Designing a nanobody against a VRR-NUC domain-containing protein

The target was a VRR-NUC domain-containing protein from Megasphaera.

Target sequence: MDILEKEVEKYLVQYAHKNNILTYKLVSPGNSGVPDRIFVNRDGTVRFVEVKAPGKKPRPLQQSVFAKLANHNQPVLIIDTKGDAQLFIDQFRGGDDAV

Starting nanobody, numbered sequentially along the chain: QVQLVESGGGVVQAGGSLRLSCAASGSTDNIDSYAWYRQAPGNVRRLVAAIRAEGDGPNYEDSVRGRFTISRDNAENTVSLQMNSLKPEDTAIYYCNVAQYRYWGTRIYSSWGQGTQVTVSS

A model of the two together, with the target as the first chain:
């Protein structure tokens, strides 16, 4: 992970924690191309996220995995800026009365 | 490709009420969420309230919780903000935002309205 990607991921994770959103790195041993992270809000909604350096696109293997996830109604969100990370968390953080 | 039109702003005395509305048109399928943001003079744009198109309930910034109510109408692709017990510090330009997620491997696509002024006089 390059320095710019690490900075976007750090901001994303810190802002998620401030907003009571659970997040973990996603690892699938033996299966390349899975998204970087999962996010779970207080309503129990899950999103898969791939963090990239600004302007970078997913590699071909990642694109194949992301297409499979989308075909199971789990589209992967690409986040490559702090601004997009903020918009994502702002609108994903779930209802005030969630558990 | 989504066009947003806000309405309902204006000038009101402290303690009064206003209702903002935002209608989305164009490519409105796959809307994930609606939000209202506001920007006071000399400040950055900040979240006021958000609501998912399905599933999750609404959320609010702390200073407006209990006074503002966000609601949506999925059939009309509209989001509204009922603002009660208005205070001078609520004075700002209010912007509607719609977030859409396309198919696989997409970035968040968001659309912004042009903004509507809310002025609360003491």
């Amino acid at each position: 992970m390059d320095i710019l990607e690490k900075e976007v991921e750090k901001y994303l994770v810190q802002y998620a924690h401030k907003n009571n959103i659970l997040t973990y790195k996603l690892v699938s041993p033996g299966n390349s191309g899975v998204p970087d992270r999962i996010f779970v809000n207080r309503d129990g909604t899950v999103r898969f996220v791939e963090v990239k350096a600004p302007g970078k696109k997913p590699r071909p293997l990642q694109q194949s995995v992301f297409a499979k996830l989308a075909n199971h109604n789990q589209p992967v969100l690409i986040i490559d800026t702090k601004g997009d990370a903020q918009l994502f968390i702002d609108q994903f953080r779930g209802g005030d009365d969630a558990v | 490709q989504v066009q947003l039109v806000e309405s309902g702003g204006g000038v009101v005395q402290a303690g009064g009420s206003l209702r903002l509305s935002c209608a989305a048109s164009g490519s409105t399928d796959n809307i994930d969420s609606y939000a209202w943001y506001r920007q006071a003079p000399g400040n950055v744009r900040r979240l006021v309230a958000a609501i998912r198109a399905e599933g999750d309930g609404p959320n609010y910034e702390d200073s407006v919780r209990g006074r503002f109510t966000i609601s949506r109408d999925n059939a009309e692709n509209t989001v509204s903000l009922q603002m009660n017990s208005l205070k001078p510090e609520d004075t700002a330009i209010y912007y509607c935002n719609v977030a859409q997620y396309r198919y696989w491997g997409t970035r968040i696509y968001s659309s912004w309205g042009q903004g509507t002024q809310v002025t609360v006089s003491s």

All structures and binding effects described here were predicted by computation, and none was measured.

The first variant was N97L+Y101P, in the nanobody's CDR3. Asn97 had hydrogen-bonded to target Gln91, and Tyr101 had rested against target Arg47 and Leu77. Computed binding went down. Leu97 met Leu87 instead and Pro101 kept only Leu77, while binder Thr106 and Gly57 lost backbone hydrogen bonds to the target. The missing polar bonds may explain the decline, but neither mutation could be blamed alone.

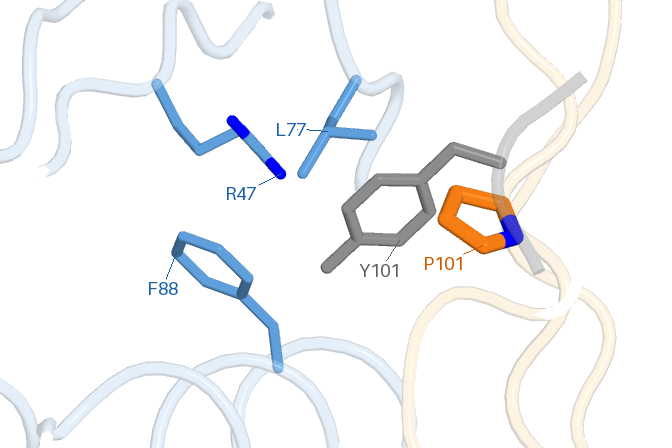
Y101P near target Arg47, Leu77 and Phe88, with the old side chain gray, the new one orange and target residues blue. Each close-up shows one of several predicted models, with close polar atoms joined by dashes; the discussion ignores those that don't recur across predictions.

Y103G removed a CDR3 ring that had no steady target contact. Computed binding was essentially unchanged. Gly103 only grazed target Ala70 and Pro75, and the ring appeared dispensable.

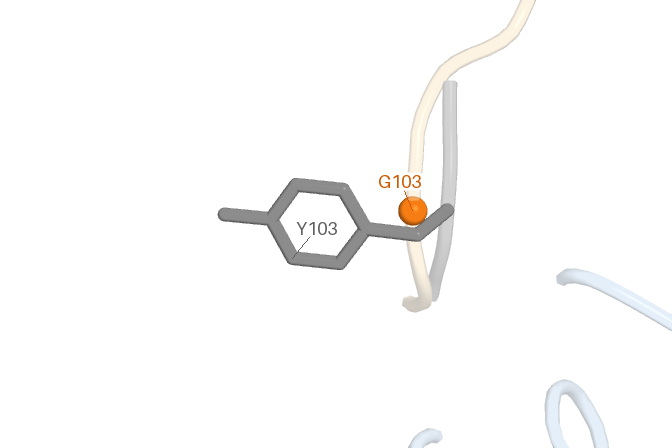
Y103G, with no target residue close enough to be drawn.

S33D+D56N altered CDR1 and CDR2. Ser33 had lain against target Gln91 and hydrogen-bonded to it, while Asp56 had bonded to target Asn41 and Thr45 beside the like-charged Asp43. The calculation strongly disfavored the pair. No reliable complex emerged, so contacts could not show which mutation was responsible.

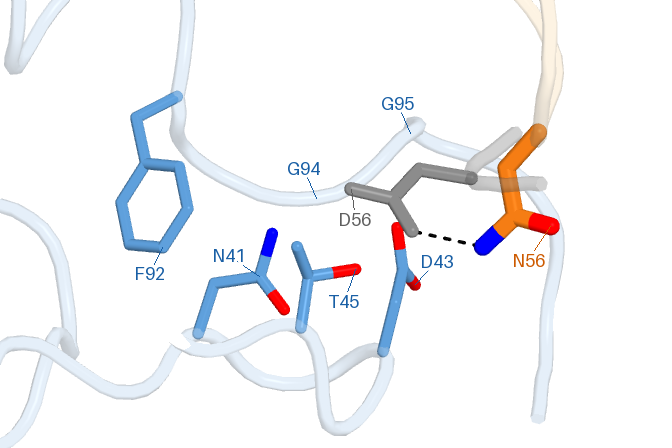
D56N near target Asn41, Asp43 and Thr45.

In CDR3, W104P replaced a tryptophan lying on the target helix at Ala67 and Ala70. The variant was about as likely to bind, by the model. Pro104 retained Ala67 and binder Tyr103 settled against Pro75, perhaps compensating for the lost ring.

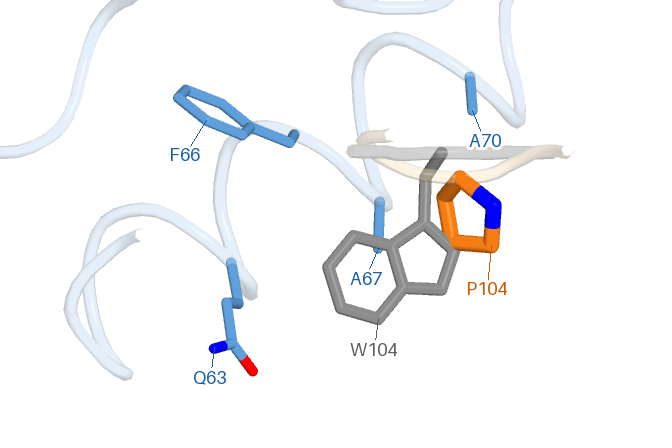
W104P near target Gln63, Ala67 and Ala70.

S33T+Y101F added a methyl group to the serine bonded to target Gln91 and removed the hydroxyl from the tyrosine beside Arg47 and Leu77. Computed binding fell sharply. The model could not place the nanobody with confidence, suggesting that at least one of these conservative changes disturbed a close fit.

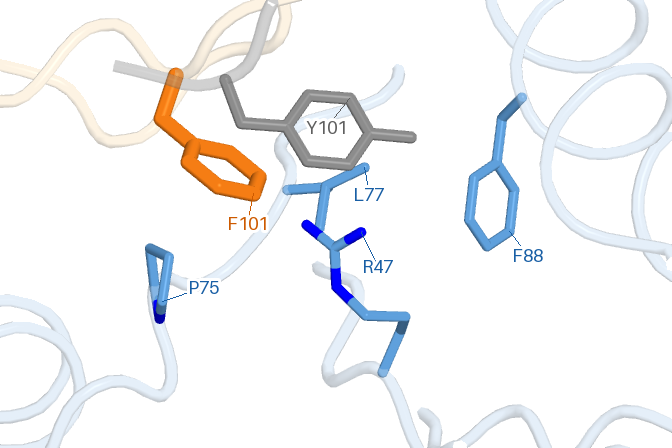
Y101F near target Arg47, Pro75 and Leu77.

N59D put a charge on a CDR2 residue that had hydrogen-bonded to target Arg93 and the Gly94 backbone, and touched Gly95. This variant was far less likely to bind, by the model, and had no dependable docking position. Aspartate lacks asparagine's side-chain hydrogen-bond donor, and nearby target Asp90 and Asp96 may have repelled it.

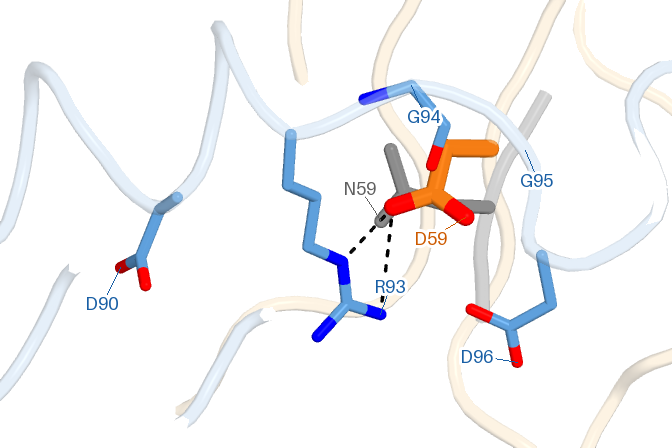
N59D near target Asp90, Arg93, Gly94 and Asp96.

S33H placed an imidazole ring where serine had bonded to target Gln91. It was strongly disfavored by the calculation. No credible binding arrangement was found, plausibly because the ring needed more room than this site offered.

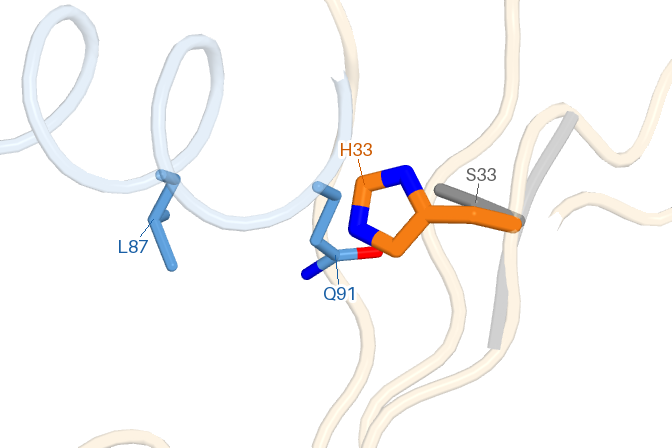
S33H laid onto the earlier design's pose, near target Leu87 and Gln91.

R102K exchanged positive side chains at a CDR3 position without a steady target partner. Computed binding stayed about level. Lys102 merely brushed target Pro75, as expected of a peripheral residue, and binder Gly57 lost its backbone bond to Gly95 without evident cost.

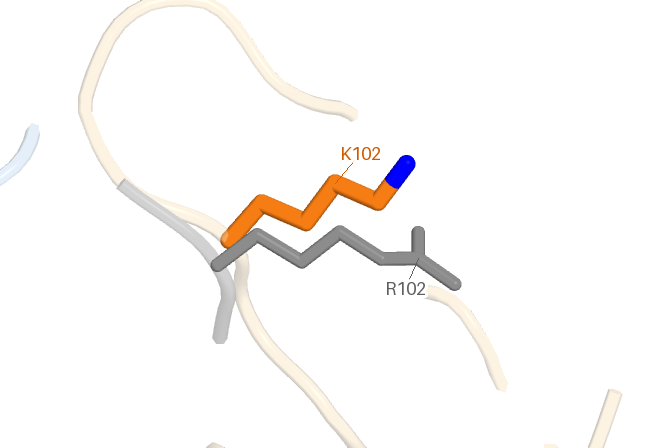
R102K, with no target residue near enough to be shown.

R52Q+G105L changed CDR2 Arg52, which had sat near the like-charged target Arg47, and CDR3 Gly105, which had skimmed Phe66, Val76 and Ile78. The calculation disfavored this variant. Gln52 touched the target only lightly, Leu105 found no steady partner, and binder Trp104 left Ala67. Any relief from repulsion was apparently outweighed, though the two effects could not be separated.

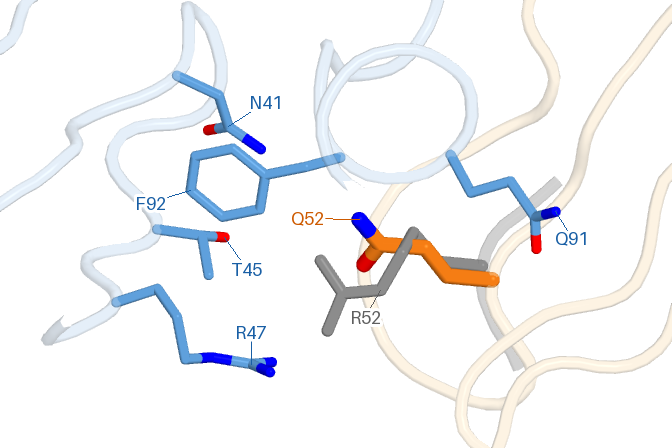
R52Q near target Arg47, Gln91 and Phe92.

S33T alone added just a methyl group to the binder's contact with target Gln91. Computed binding dropped steeply, leaving no trustworthy complex. This mutation was therefore sufficient to account for the S33T+Y101F result, and Y101F remained unjudged. Keeping the hydroxyl was not enough, probably because the site could not accommodate a branch.

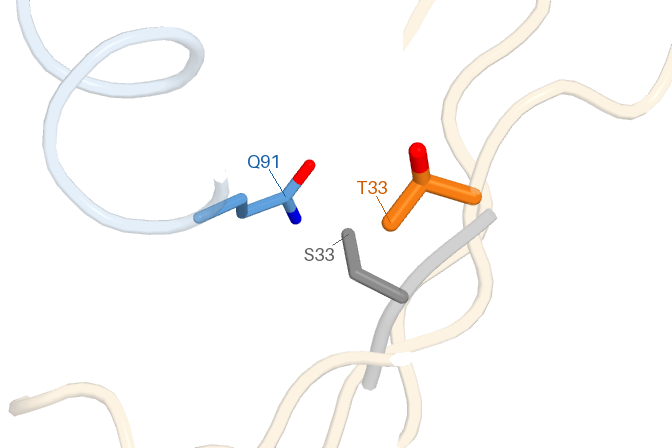
S33T beside target Gln91.

D56G+W104I removed the aspartate bonded to target Asn41 and Thr45 and replaced the tryptophan on Ala67 and Ala70. The calculation showed no clear preference. Gly56 only grazed Asp43, and Ile104 kept Ala67. Neither original side chain seemed essential, and escaping repulsion from Asp43 may have offset the lost hydrogen bonds.

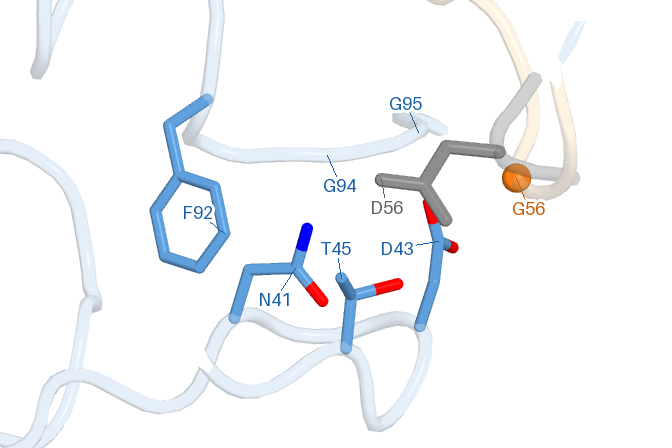
D56G near target Asn41, Asp43 and Thr45.

A99L+I108L changed CDR3 Ala99, which had scarcely reached target Gln91, and Ile108, which had rested on Leu77, Asp84 and Phe88. Computed binding went up greatly, and this became the best design so far. Leu99 lay against Leu87, Phe88 and Gln91 on the target helix. Leu108 nestled against Ile79 and Phe88 and formed a backbone hydrogen bond with Ile78, as binder Thr106 lost its own. Binder Arg52 also reached Phe92. Fuller burial of the hydrophobic surface between helix and strand probably helped, although the credit belonged to the pair.

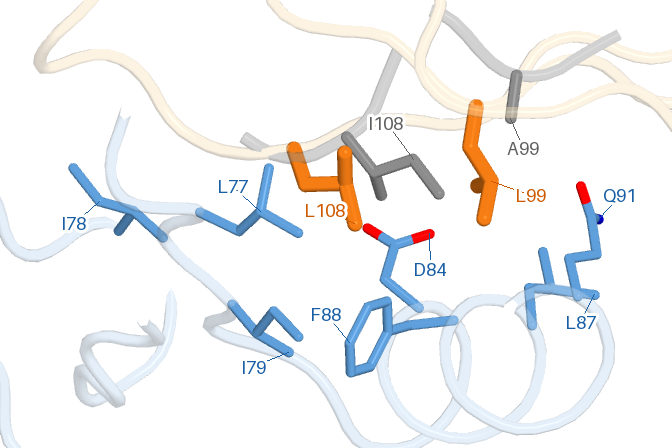
I108L and A99L near target Ile78, Ile79, Leu87, Phe88 and Gln91.

With both leucines carried forward, A35Y+L108F enlarged CDR1 Ala35, which had touched target Gln91, and Leu108, which had fitted against Ile79 and Phe88. The variant was much less likely to bind, by the model. It gave no convincing complex, and either aromatic ring could have overfilled an already occupied space.

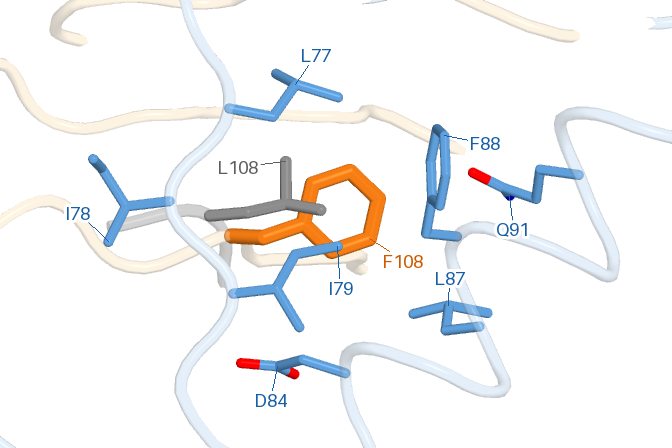
L108F near target Ile78, Ile79 and Phe88.

P58T replaced a CDR2 proline whose backbone had hydrogen-bonded to that of target Asp96. It was favored by the calculation and became the best design so far. Thr58 paired with the backbones of both Gly95 and Asp96, and its side chain also bonded to the Asp96 backbone. Binder Arg52 gained a bond to the Gln91 backbone, while Asp56 lost its Thr45 bond and its unfavorable approach to Asp43. Threonine supplies a backbone NH and a hydroxyl that proline lacks, which likely suited this target loop.

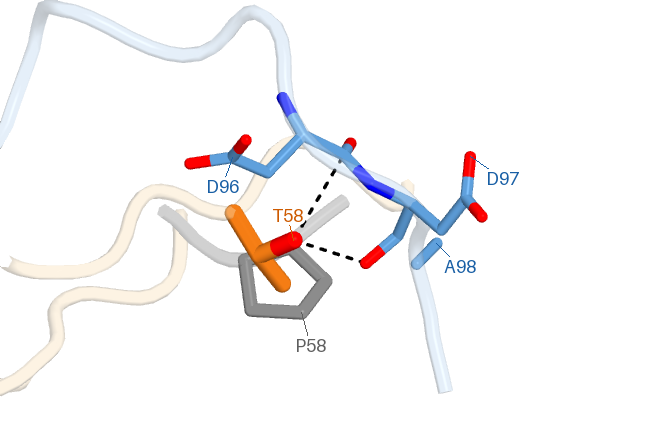
P58T near target Asp96, Asp97 and Ala98.

On this new background, R52T shortened the arginine that lay on target Phe92 and bonded to the Gln91 backbone, close to Arg47. Computed binding declined. Thr52 hardly reached these residues, and binder Tyr37 lost its hydrogen bond to Asp90. Binder Glu54 gained a salt bridge to Arg47, but this apparently could not make up for the loosened contact with the helix.

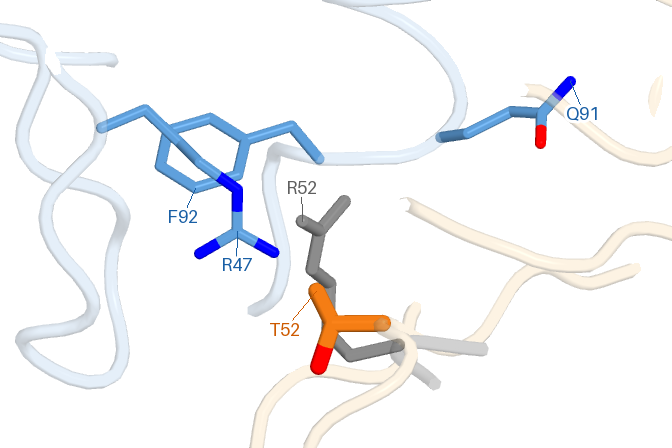
R52T near target Arg47, Gln91 and Phe92.

R52L substituted a hydrophobic side chain for the same arginine beside target Arg47, Gln91 and Phe92. Computed binding held roughly steady, and Arg52 was retained. Leu52 rested on Thr45 and Phe92, although the Tyr37 bond to Asp90 was again lost. Comparison with threonine suggested that reaching Phe92 mattered more here than charge.

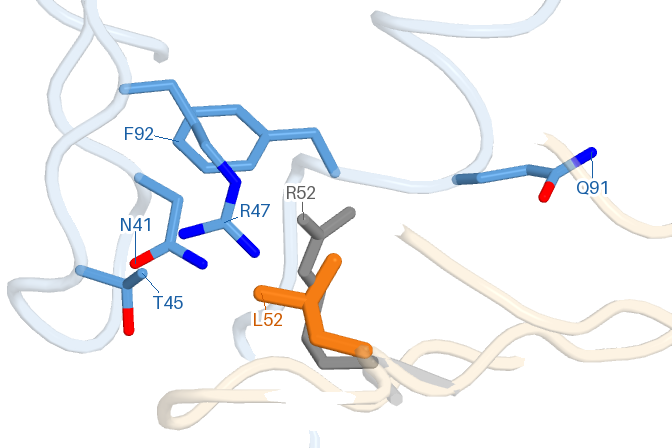
R52L near target Thr45, Arg47 and Phe92.

S33L+T58A replaced the serine bonded to target Gln91 and the threonine bonded to the Gly95 and Asp96 backbones. The calculation heavily disfavored the combination and produced no reliable complex. Leucine fitted the pattern of larger residues faring poorly at position 33, but the lost Thr58 hydroxyl may also have contributed.

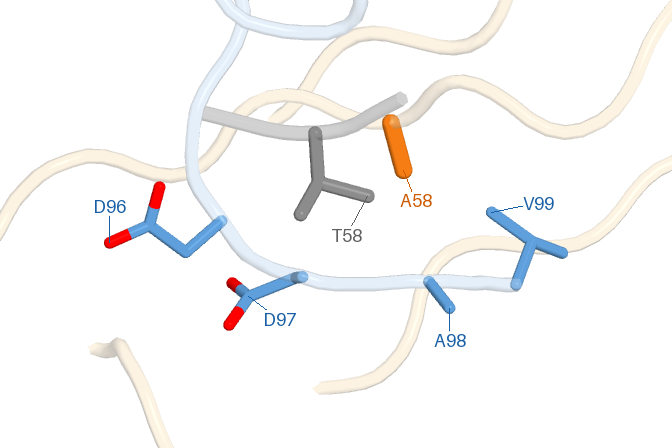
T58A near target Asp96, Asp97, Ala98 and Val99.

The best design overall carried P58T+A99L+I108L and was far more likely to bind than the starting nanobody, by the model, with a confidently predicted interface.

Final sequence: QVQLVESGGGVVQAGGSLRLSCAASGSTDNIDSYAWYRQAPGNVRRLVAAIRAEGDGTNYEDSVRGRFTISRDNAENTVSLQMNSLKPEDTAIYYCNVLQYRYWGTRLYSSWGQGTQVTVSS

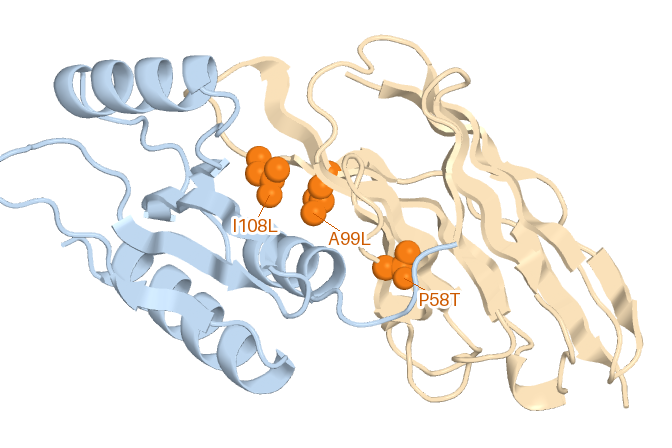
The whole final complex, with the target pale blue, the binder pale orange and side chains that differ from the start as orange spheres.

The predictions favored a binder that fitted closely around target Gln91, with hydrogen bonds from Ser33 and Asn97 and a small Ala35 alongside. They favored leucines at binder positions 99 and 108, together covering target Leu87, Phe88 and Ile79, with backbone pairing to Ile78. Along the target loop from Arg93 to Asp96, they favored neutral hydrogen-bonding residues, Thr58 and Asn59. Position 52 was best served by a side chain able to reach Phe92, either arginine or leucine. Salt bridges from binder Asp32 to Arg47 and from Arg65 to Asp96, and framework contacts with Leu87 and Asp90, persisted but were not directly tested.

Binder positions 56 and 102 to 104 tolerated the substitutions tried, with no predicted gain. The changes to avoid, by the calculation, were anything larger than serine at 33, a negative charge at 59, a short side chain at 52, and aromatic rings introduced together at 35 and 108.